# Refining a minibinder against a UrcA family protein

The target, a UrcA family protein from Erythrobacteraceae: MTDIQPYHWLRSGAALSVLLITSLAPITGTANARNLNAQDIYDARIIAAHNCNNTAKAAEYSEAAIDRCAAIYQATLKIERDAADATPQQRNTLAIARGLSMLTVGAGYAKLDGKMTARACRAVAALQQALALYTAGASPGLEGLYSLLTNTRDVSVPKCRQGGHM

The starting 82-residue minibinder: MDAFDFFLYMIMKYDIEELAMVFAGKVDFSPLKGKDLSLEEAWDLFVERKANEFPDNPEKIKFLKSFSDEEKRGFIKFVRED

The predicted pose of the binder on its target:
């Protein structure tokens, strides 16, 4: 019991998820033209990944909430197949959305399992694969999210290796 | 608390967009250690450098100033490992 106490005191953040509305740019402004902005399609994936993170926190990482984030990850794979001529910025946006969704899935399973397990580490591997596609310097506005994700990889991969899951 | 436990704690507690702002850029704490600064002095310098990276965004600076002492210690330890 005493060895896993740090996870127990992390419960308080879920109450603020409703107040995050202002942290996401309204998508409606980008839909005002018939001249569709291809970047907006990619930006919506980061917003979806951010929203599923908030929902998972509010649901205390129930498996259903985690599954919704896994579905967001799968949707990013479909977009990549359909966007063969994506720019580096668009590819970076997808990489971040994949990483954010897998950050949530991995964190959720680590919480539910009390340690890094095979299912948590599959999410870490997916996050690592997403980051390998990121082109440094092409997306100044994403560098903070990129750094968050690389730090997630760097602290979680060693735990996964210690557990025999990588 | 090791780096993984601290990072998981921060991810579960704070909004990822706000955490992304904290992790944007890096603050070199090497000059601070030579000055034998207190936690409060070290954190004030970190916030000042972040303010230079986020001009005209007082809500982000307010967020940085809202961390508890335990959270500040954890983050400074985490950043130093770079």
């Amino acid at each position: 019991m005493t060895d896993i106490q740090p996870y127990h005191w992390l419960r308080s953040g879920a109450a603020l998820s409703v107040l995050l509305i202002t942290s996401l740019a309204p998508i409606t402004g980008t839909a005002n033209a018939r001249n569709l902005n291809a970047q907006d399609i990619y930006d919506a994936r980061i917003i979806a990944a951010h929203n599923c993170n908030n929902t998972a926190k509010a649901a205390e990482y129930s498996e259903a909430a985690i599954d919704r984030c896994a579905a967001i990850y799968q949707a990013t794979l479909k977009i990549e197949r359909d966007a063969a001529d994506a720019t580096p910025q668009q590819r970076n946006t997808l990489a971040i959305a994949r990483g954010l969704s897998m950050l949530t899935v991995g964190a959720g399973y680590a919480k539910l399992d009390g340690k890094m397990t095979a299912r948590a580490c599959r999410a870490v591997a997916a996050l690592q694969q997403a980051l390998a596609l990121y082109t440094a310097g092409a997306s100044p506005g994403l560098e903070g999210l990129y750094s968050l994700l690389t730090n997630t990889r760097d602290v979680s991969v060693p735990k996964c290796r210690q557990g025999g899951h990588m | 608390m090791d780096a993984f436990d601290f990072f998981l704690y921060m991810i579960m507690k704070y909004d990822i967009e706000e955490l992304a702002m904290v992790f944007a850029g890096k603050v070199d704490f090497s000059p601070l250690k030579g000055k034998d600064l207190s936690l409060e002095e070290a954190w004030d310098l970190f916030v000042e450098r972040k303010a230079n990276e986020f001009p005209d965004n007082p809500e982000k600076i307010k967020f940085l100033k809202s961390f508890s002492d335990e959270e500040k210690r954890g983050f400074i330890k985490f950043v130093r490992e770079d």

The site was largely helical. Target Leu103, Ala107, Leu145, Leu148 and Val155 offered nonpolar surface, alongside polar His50, Asn53, Lys57 and Lys159. The binder met it mainly through its first two helices.

All structures and binding effects here were computed, not measured, and may be mistaken. Each trial altered the best design so far, called the parent.

## Trial 1: F4D/Y9F

In binder helix 1, Phe4 lay against target Met116, Val155, Ser156 and Lys159, while Tyr9 made no lasting contact. Predicted affinity fell sharply. Asp4 reached only target Val155, and the salt bridge to target Lys159 passed from binder Asp2 to Asp5. A small carboxylate probably could not replace the ring's broad packing, although Y9F may have contributed.

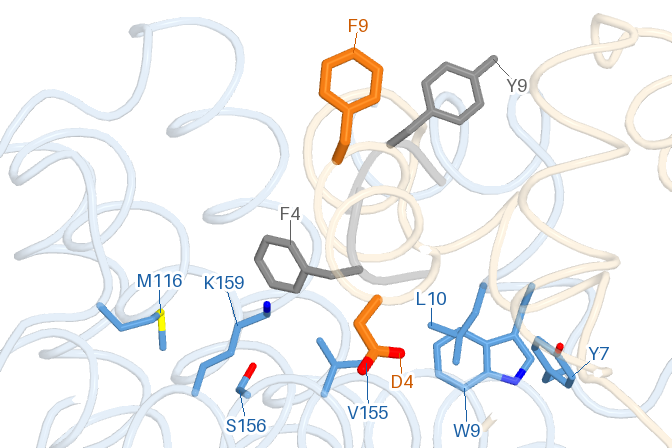
F4D/Y9F near target Met116, Val155 and Lys159, with old side chains gray, new ones orange and target residues blue. Here and below, any dashes link polar atoms that lie close in one sampled model; only those that persist from model to model count as bonds in the text.

## Trial 2: Y9F/M12Y

Binder Tyr9 had no regular partner, whereas Met12, also in helix 1, touched target Tyr61 and Lys111. The variant scored far below the parent and could not be placed reliably. A rigid ring may fit poorly where flexible methionine sat, but the two changes were not separated.

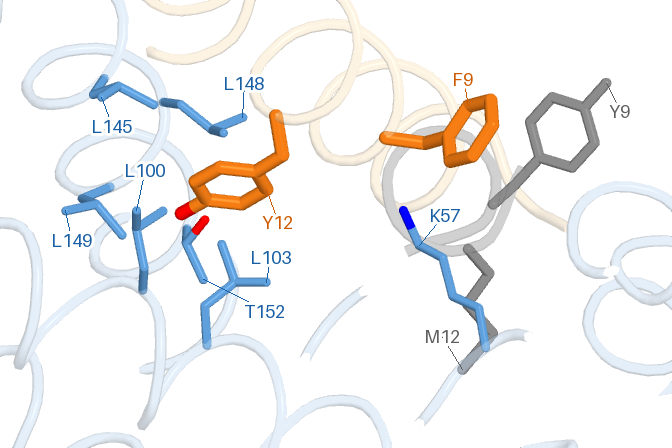
M12Y/Y9F overlaid on the parent's pose, with target Lys57, Leu103 and Leu148.

## Trial 3: I16V/A24D

Ile16, in binder helix 2, contacted target His50, Asn53 and Leu148, and loop residue Ala24 grazed target Gly144. The pair was expected to enhance affinity and was carried forward. Val16 exchanged target Asn53 for Leu100, while Asp24 remained peripheral. The smaller side chain may have settled better among the leucines, though either change could have supplied the gain.

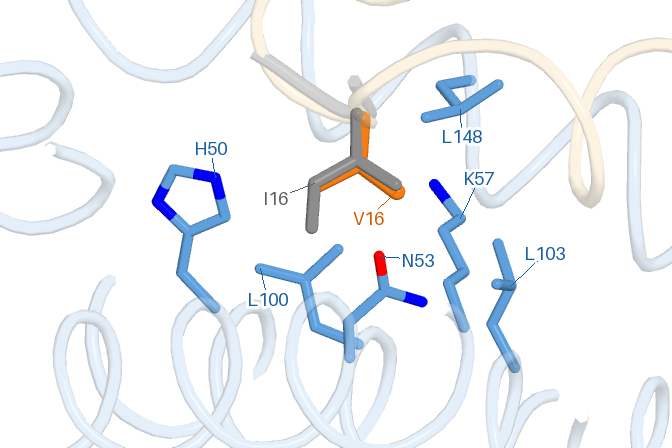
I16V with target His50, Asn53, Leu100 and Leu148.

## Trial 4: I11F

Ile11, in binder helix 1, rested on target Leu103 and hydrogen-bonded through its backbone to target Lys57. The variant was expected to be a weaker binder. Phe11 kept both interactions and added packing against target Asn53, Lys57, Thr104 and Ala107, but binder Glu17 lost its packing on target Tyr7 and His8. The larger ring perhaps disturbed the fit elsewhere.

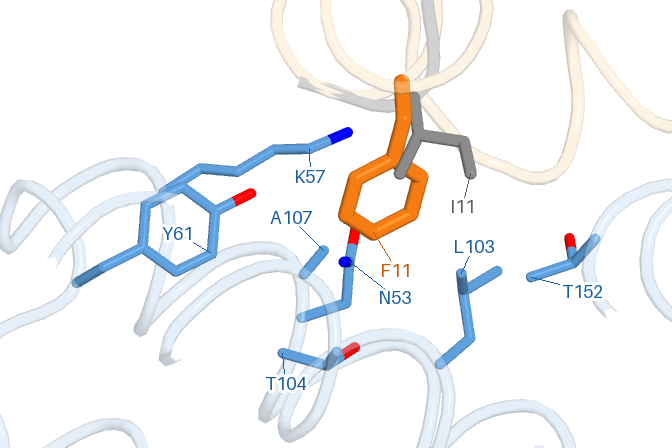
I11F among target Lys57, Leu103, Thr104 and Ala107.

## Trial 5: A20L/D24E

Ala20, in binder helix 2, sat against target Gly144 and Leu145, and Asp24 only brushed that glycine. Predicted binding was reduced. Both replacements kept the same partners, but binder Phe7 left target Leu148, Val16 left target Leu100, and Asp15 lost its hydrogen bond to target His50. Glycine lets a helix approach closely, so leucine may have acted as a wedge; D24E was not tested alone.

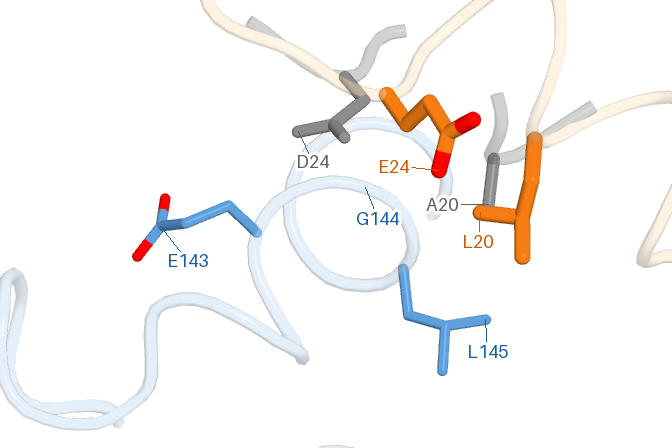
A20L/D24E beside target Glu143, Gly144 and Leu145.

## Trial 6: E17P

Binder Glu17 touched target Tyr7, His8 and His50, forming hydrogen bonds with His8. Predicted affinity dropped steeply, and no dependable pose emerged. Proline lacks a backbone amide hydrogen and restricts the chain, so it may have distorted binder helix 2.

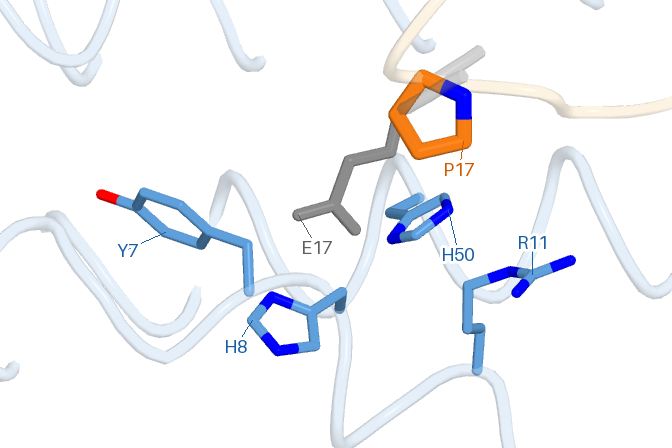
E17P superimposed on the parent's pose, with target Tyr7, His8 and His50.

## Trial 7: E17K/F23G

Both changes lay in binder helix 2, where Glu17 met target Tyr7, His8 and His50, and Phe23 met target Leu148. The variant scored above the parent and replaced it. Lys17 retained only target His50, and Gly23 made little contact, but binder Asp24 gained a hydrogen bond to the backbone of target Gly144. Removing the ring may have allowed a closer approach, although neither change was isolated. The His8 bonds appeared dispensable, which pointed to backbone strain as proline's problem.

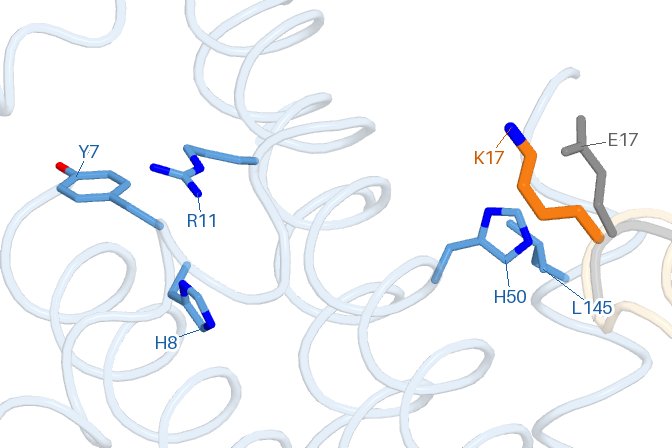
E17K near target Tyr7, His8, Arg11 and His50.

## Trial 8: A3V/F7Y

In binder helix 1, Ala3 touched target Val155, and Phe7 covered target Asn151 and Val155. These changes were expected to reduce affinity. Val3 kept its partner, and Tyr7 hydrogen-bonded to the backbone of target Leu148. However, the binder shifted, and its Asp24 lost the bond to target Gly144. Accommodating the hydroxyl or the bulkier valine may have cost more than the new bond returned.

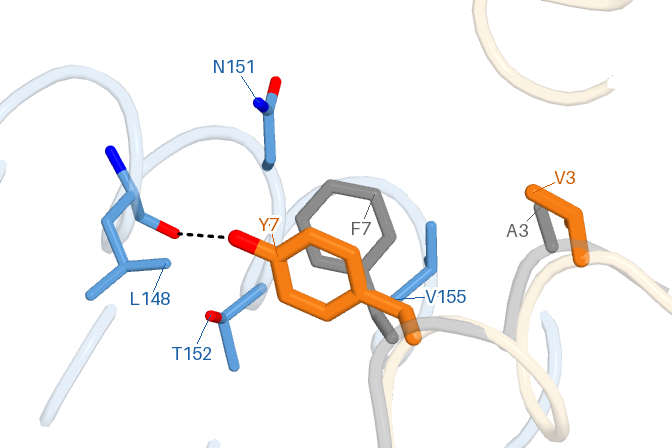
F7Y/A3V against target Leu148, Asn151, Thr152 and Val155.

## Trial 9: F4Y/D15R

Binder Phe4 occupied the patch around target Met116 and Val155, while Asp15, in the loop before helix 2, hydrogen-bonded to target His50. The result was expected to be a much weaker binder, and its placement was uncertain. A hydroxyl may have crowded the patch, or the long, positive arginine may have been a poor substitute for a short hydrogen-bond acceptor.

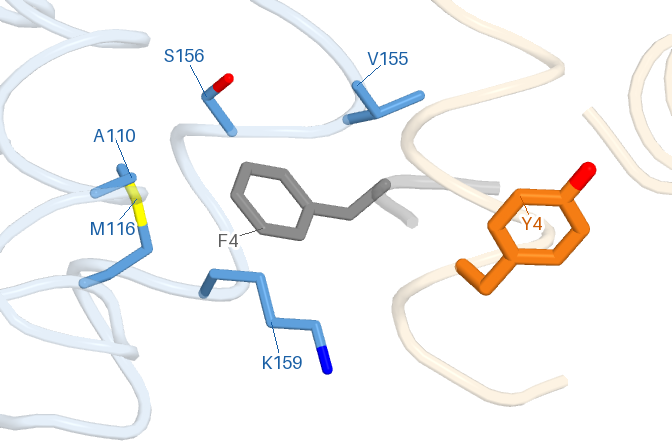
F4Y laid onto the parent's pose, with target Met116, Val155 and Lys159.

## Trial 10: M12N

Binder Met12 now spanned target Tyr61, Ala107 and Lys111. Predicted binding was greatly reduced. In an altered pose, Asn12 touched target Lys57 and hydrogen-bonded to Tyr61, but no longer reached Ala107 or Lys111. This single change suggested that methionine's nonpolar reach was worth more than a polar bond.

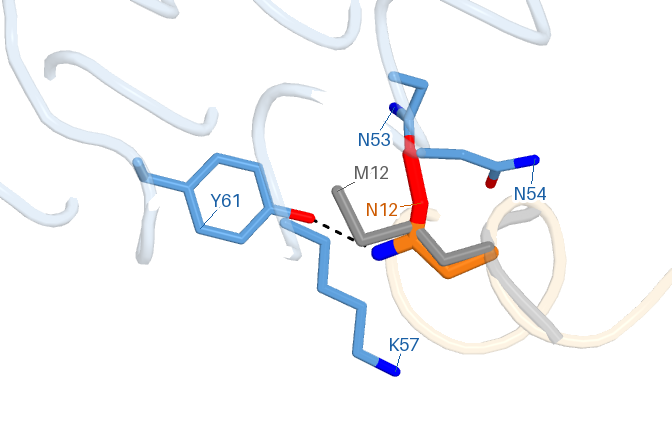
M12N with target Asn53, Asn54, Lys57 and Tyr61, the parent laid onto the new pose.

## Trial 11: L8W/M12W

Leu8 and Met12, a turn apart in binder helix 1, shared target Ala107, and Met12 also met target Tyr61 and Lys111. The variant scored well below the parent, with no trustworthy pose. Two indole rings were probably too bulky for this face, though one alone might have been responsible.

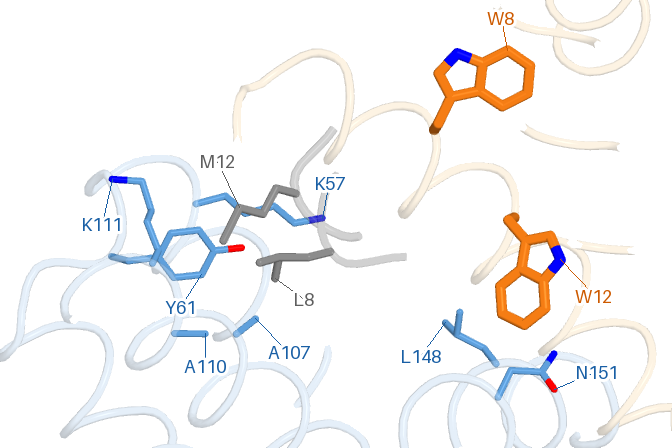
M12W/L8W overlaid on the parent's pose, near target Tyr61, Ala107 and Lys111.

## Trial 12: A20E

The methyl group of binder Ala20 nestled against target Gly144 and Leu145. Predicted affinity fell a long way, and the arrangement of the complex was unresolved. Glutamate probably brought too much bulk, as well as charge, to a tight nonpolar spot.

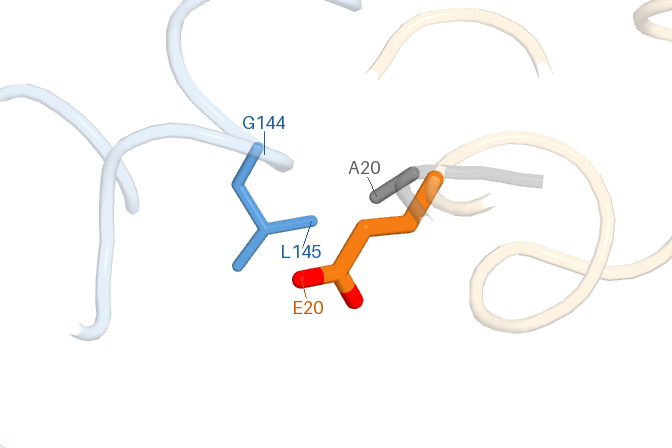
A20E beside target Gly144 and Leu145.

## Trial 13: A3R/F78L

Binder Ala3 contacted target Val155, while Phe78, from helix 5, contacted both Val155 and Asn151. The variant was expected to bind more weakly. Arg3 still reached the valine, but Leu78 scarcely did. Binder Leu19 also left target Leu148, and Asp24 lost its bond to target Gly144. Leucine may have been too short, though arginine could share the blame.

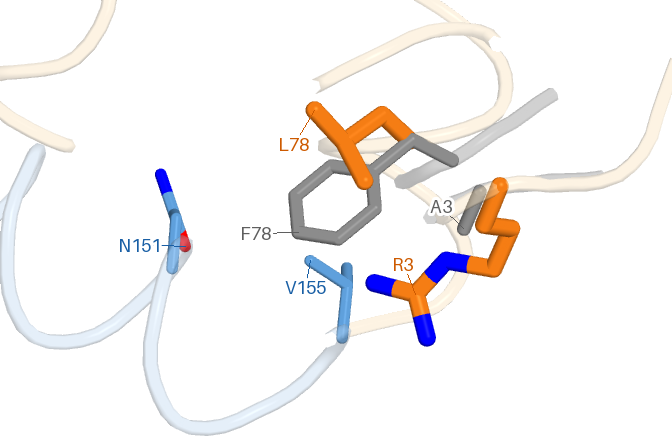
F78L/A3R with target Asn151 and Val155.

## Trial 14: P31I

Pro31 lay in a binder loop, without any persistent target contact. Predicted affinity rose, and this variant became the parent. Ile31 also stayed clear of the target, so direct contacts did not explain the gain. The pose shifted, perhaps because the loop adjusted once proline's constraint was removed.

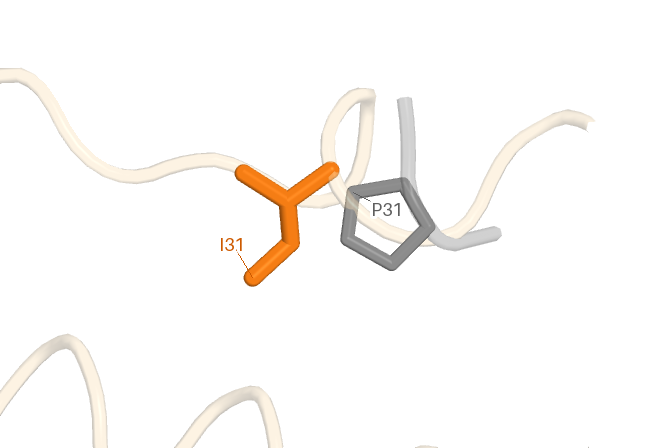
P31I, with no target residue near enough to draw.

## Trial 15: A20E

This change was repeated in the new parent, where binder Ala20 still touched target Gly144 and Leu145. The variant scored far below that parent. Glu20 kept both neighbors, but the binder moved: its Asp15 and Lys17 lost their packing on target His50, and Asp15 lost a hydrogen bond to target Asn54. Like the leucine trial, this suggested little spare room at position 20.

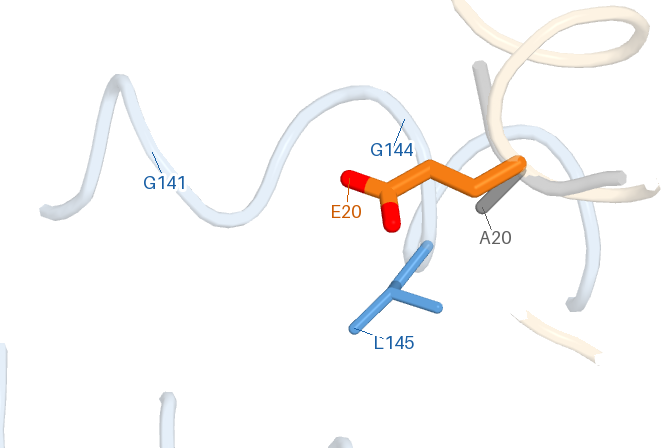
A20E near target Gly141, Gly144 and Leu145.

## The resulting design

The best design carried I16V/E17K/F23G/A24D/P31I. It was expected to be a much stronger binder than the starting design, and its interface was modelled with confidence.

Final sequence: MDAFDFFLYMIMKYDVKELAMVGDGKVDFSILKGKDLSLEEAWDLFVERKANEFPDNPEKIKFLKSFSDEEKRGFIKFVRED

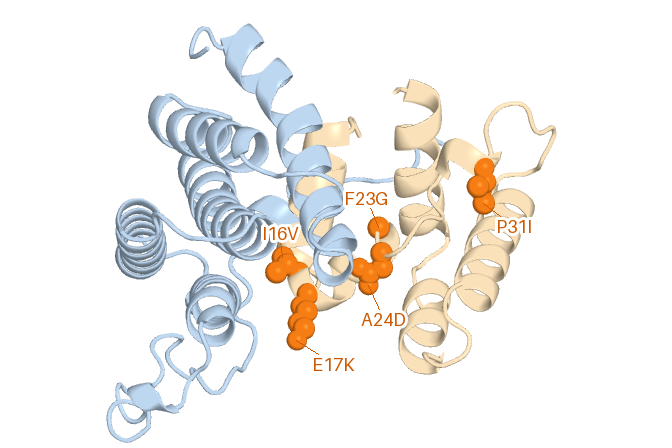
The final complex, with the target pale blue, the binder pale orange and the changed side chains as orange spheres.

## What this target wants

The predictions favor a closely fitted nonpolar face on binder helix 1: Phe4 against target Met116 and Val155, Phe7 along target Leu148 to Val155, Leu8 on target Ala107, Ile11 on target Leu103, and slender, flexible Met12 between target Tyr61 and Lys111. Binder Phe78 adds aromatic packing on target Val155.

In helix 2, they favor modest side chains at the contact, with Val16 between target Leu100 and Leu148, Leu19 on Leu148, and especially small Ala20 against target Gly144 and Leu145. Binder Gly23 and Asp24 were acceptable alongside their partner changes, and Ile31 was preferred to proline away from the interface.

Polar anchors complete the modelled fit. Binder Asp2 pairs with target Lys159, Asp15 bonds to target His50 and Asn54, and the backbones of Ile11 and Tyr14 engage target Lys57.

The clearest changes to avoid, by these predictions, are a ring at binder position 11, a short polar residue at 12, proline at 17 and glutamate at 20. Paired changes also argue, less firmly, against replacing Phe4, Phe7 or Phe78, or enlarging positions 8, 12 and 20. Extra contacts did not by themselves improve predicted affinity; the fit of the whole surface appeared to matter more.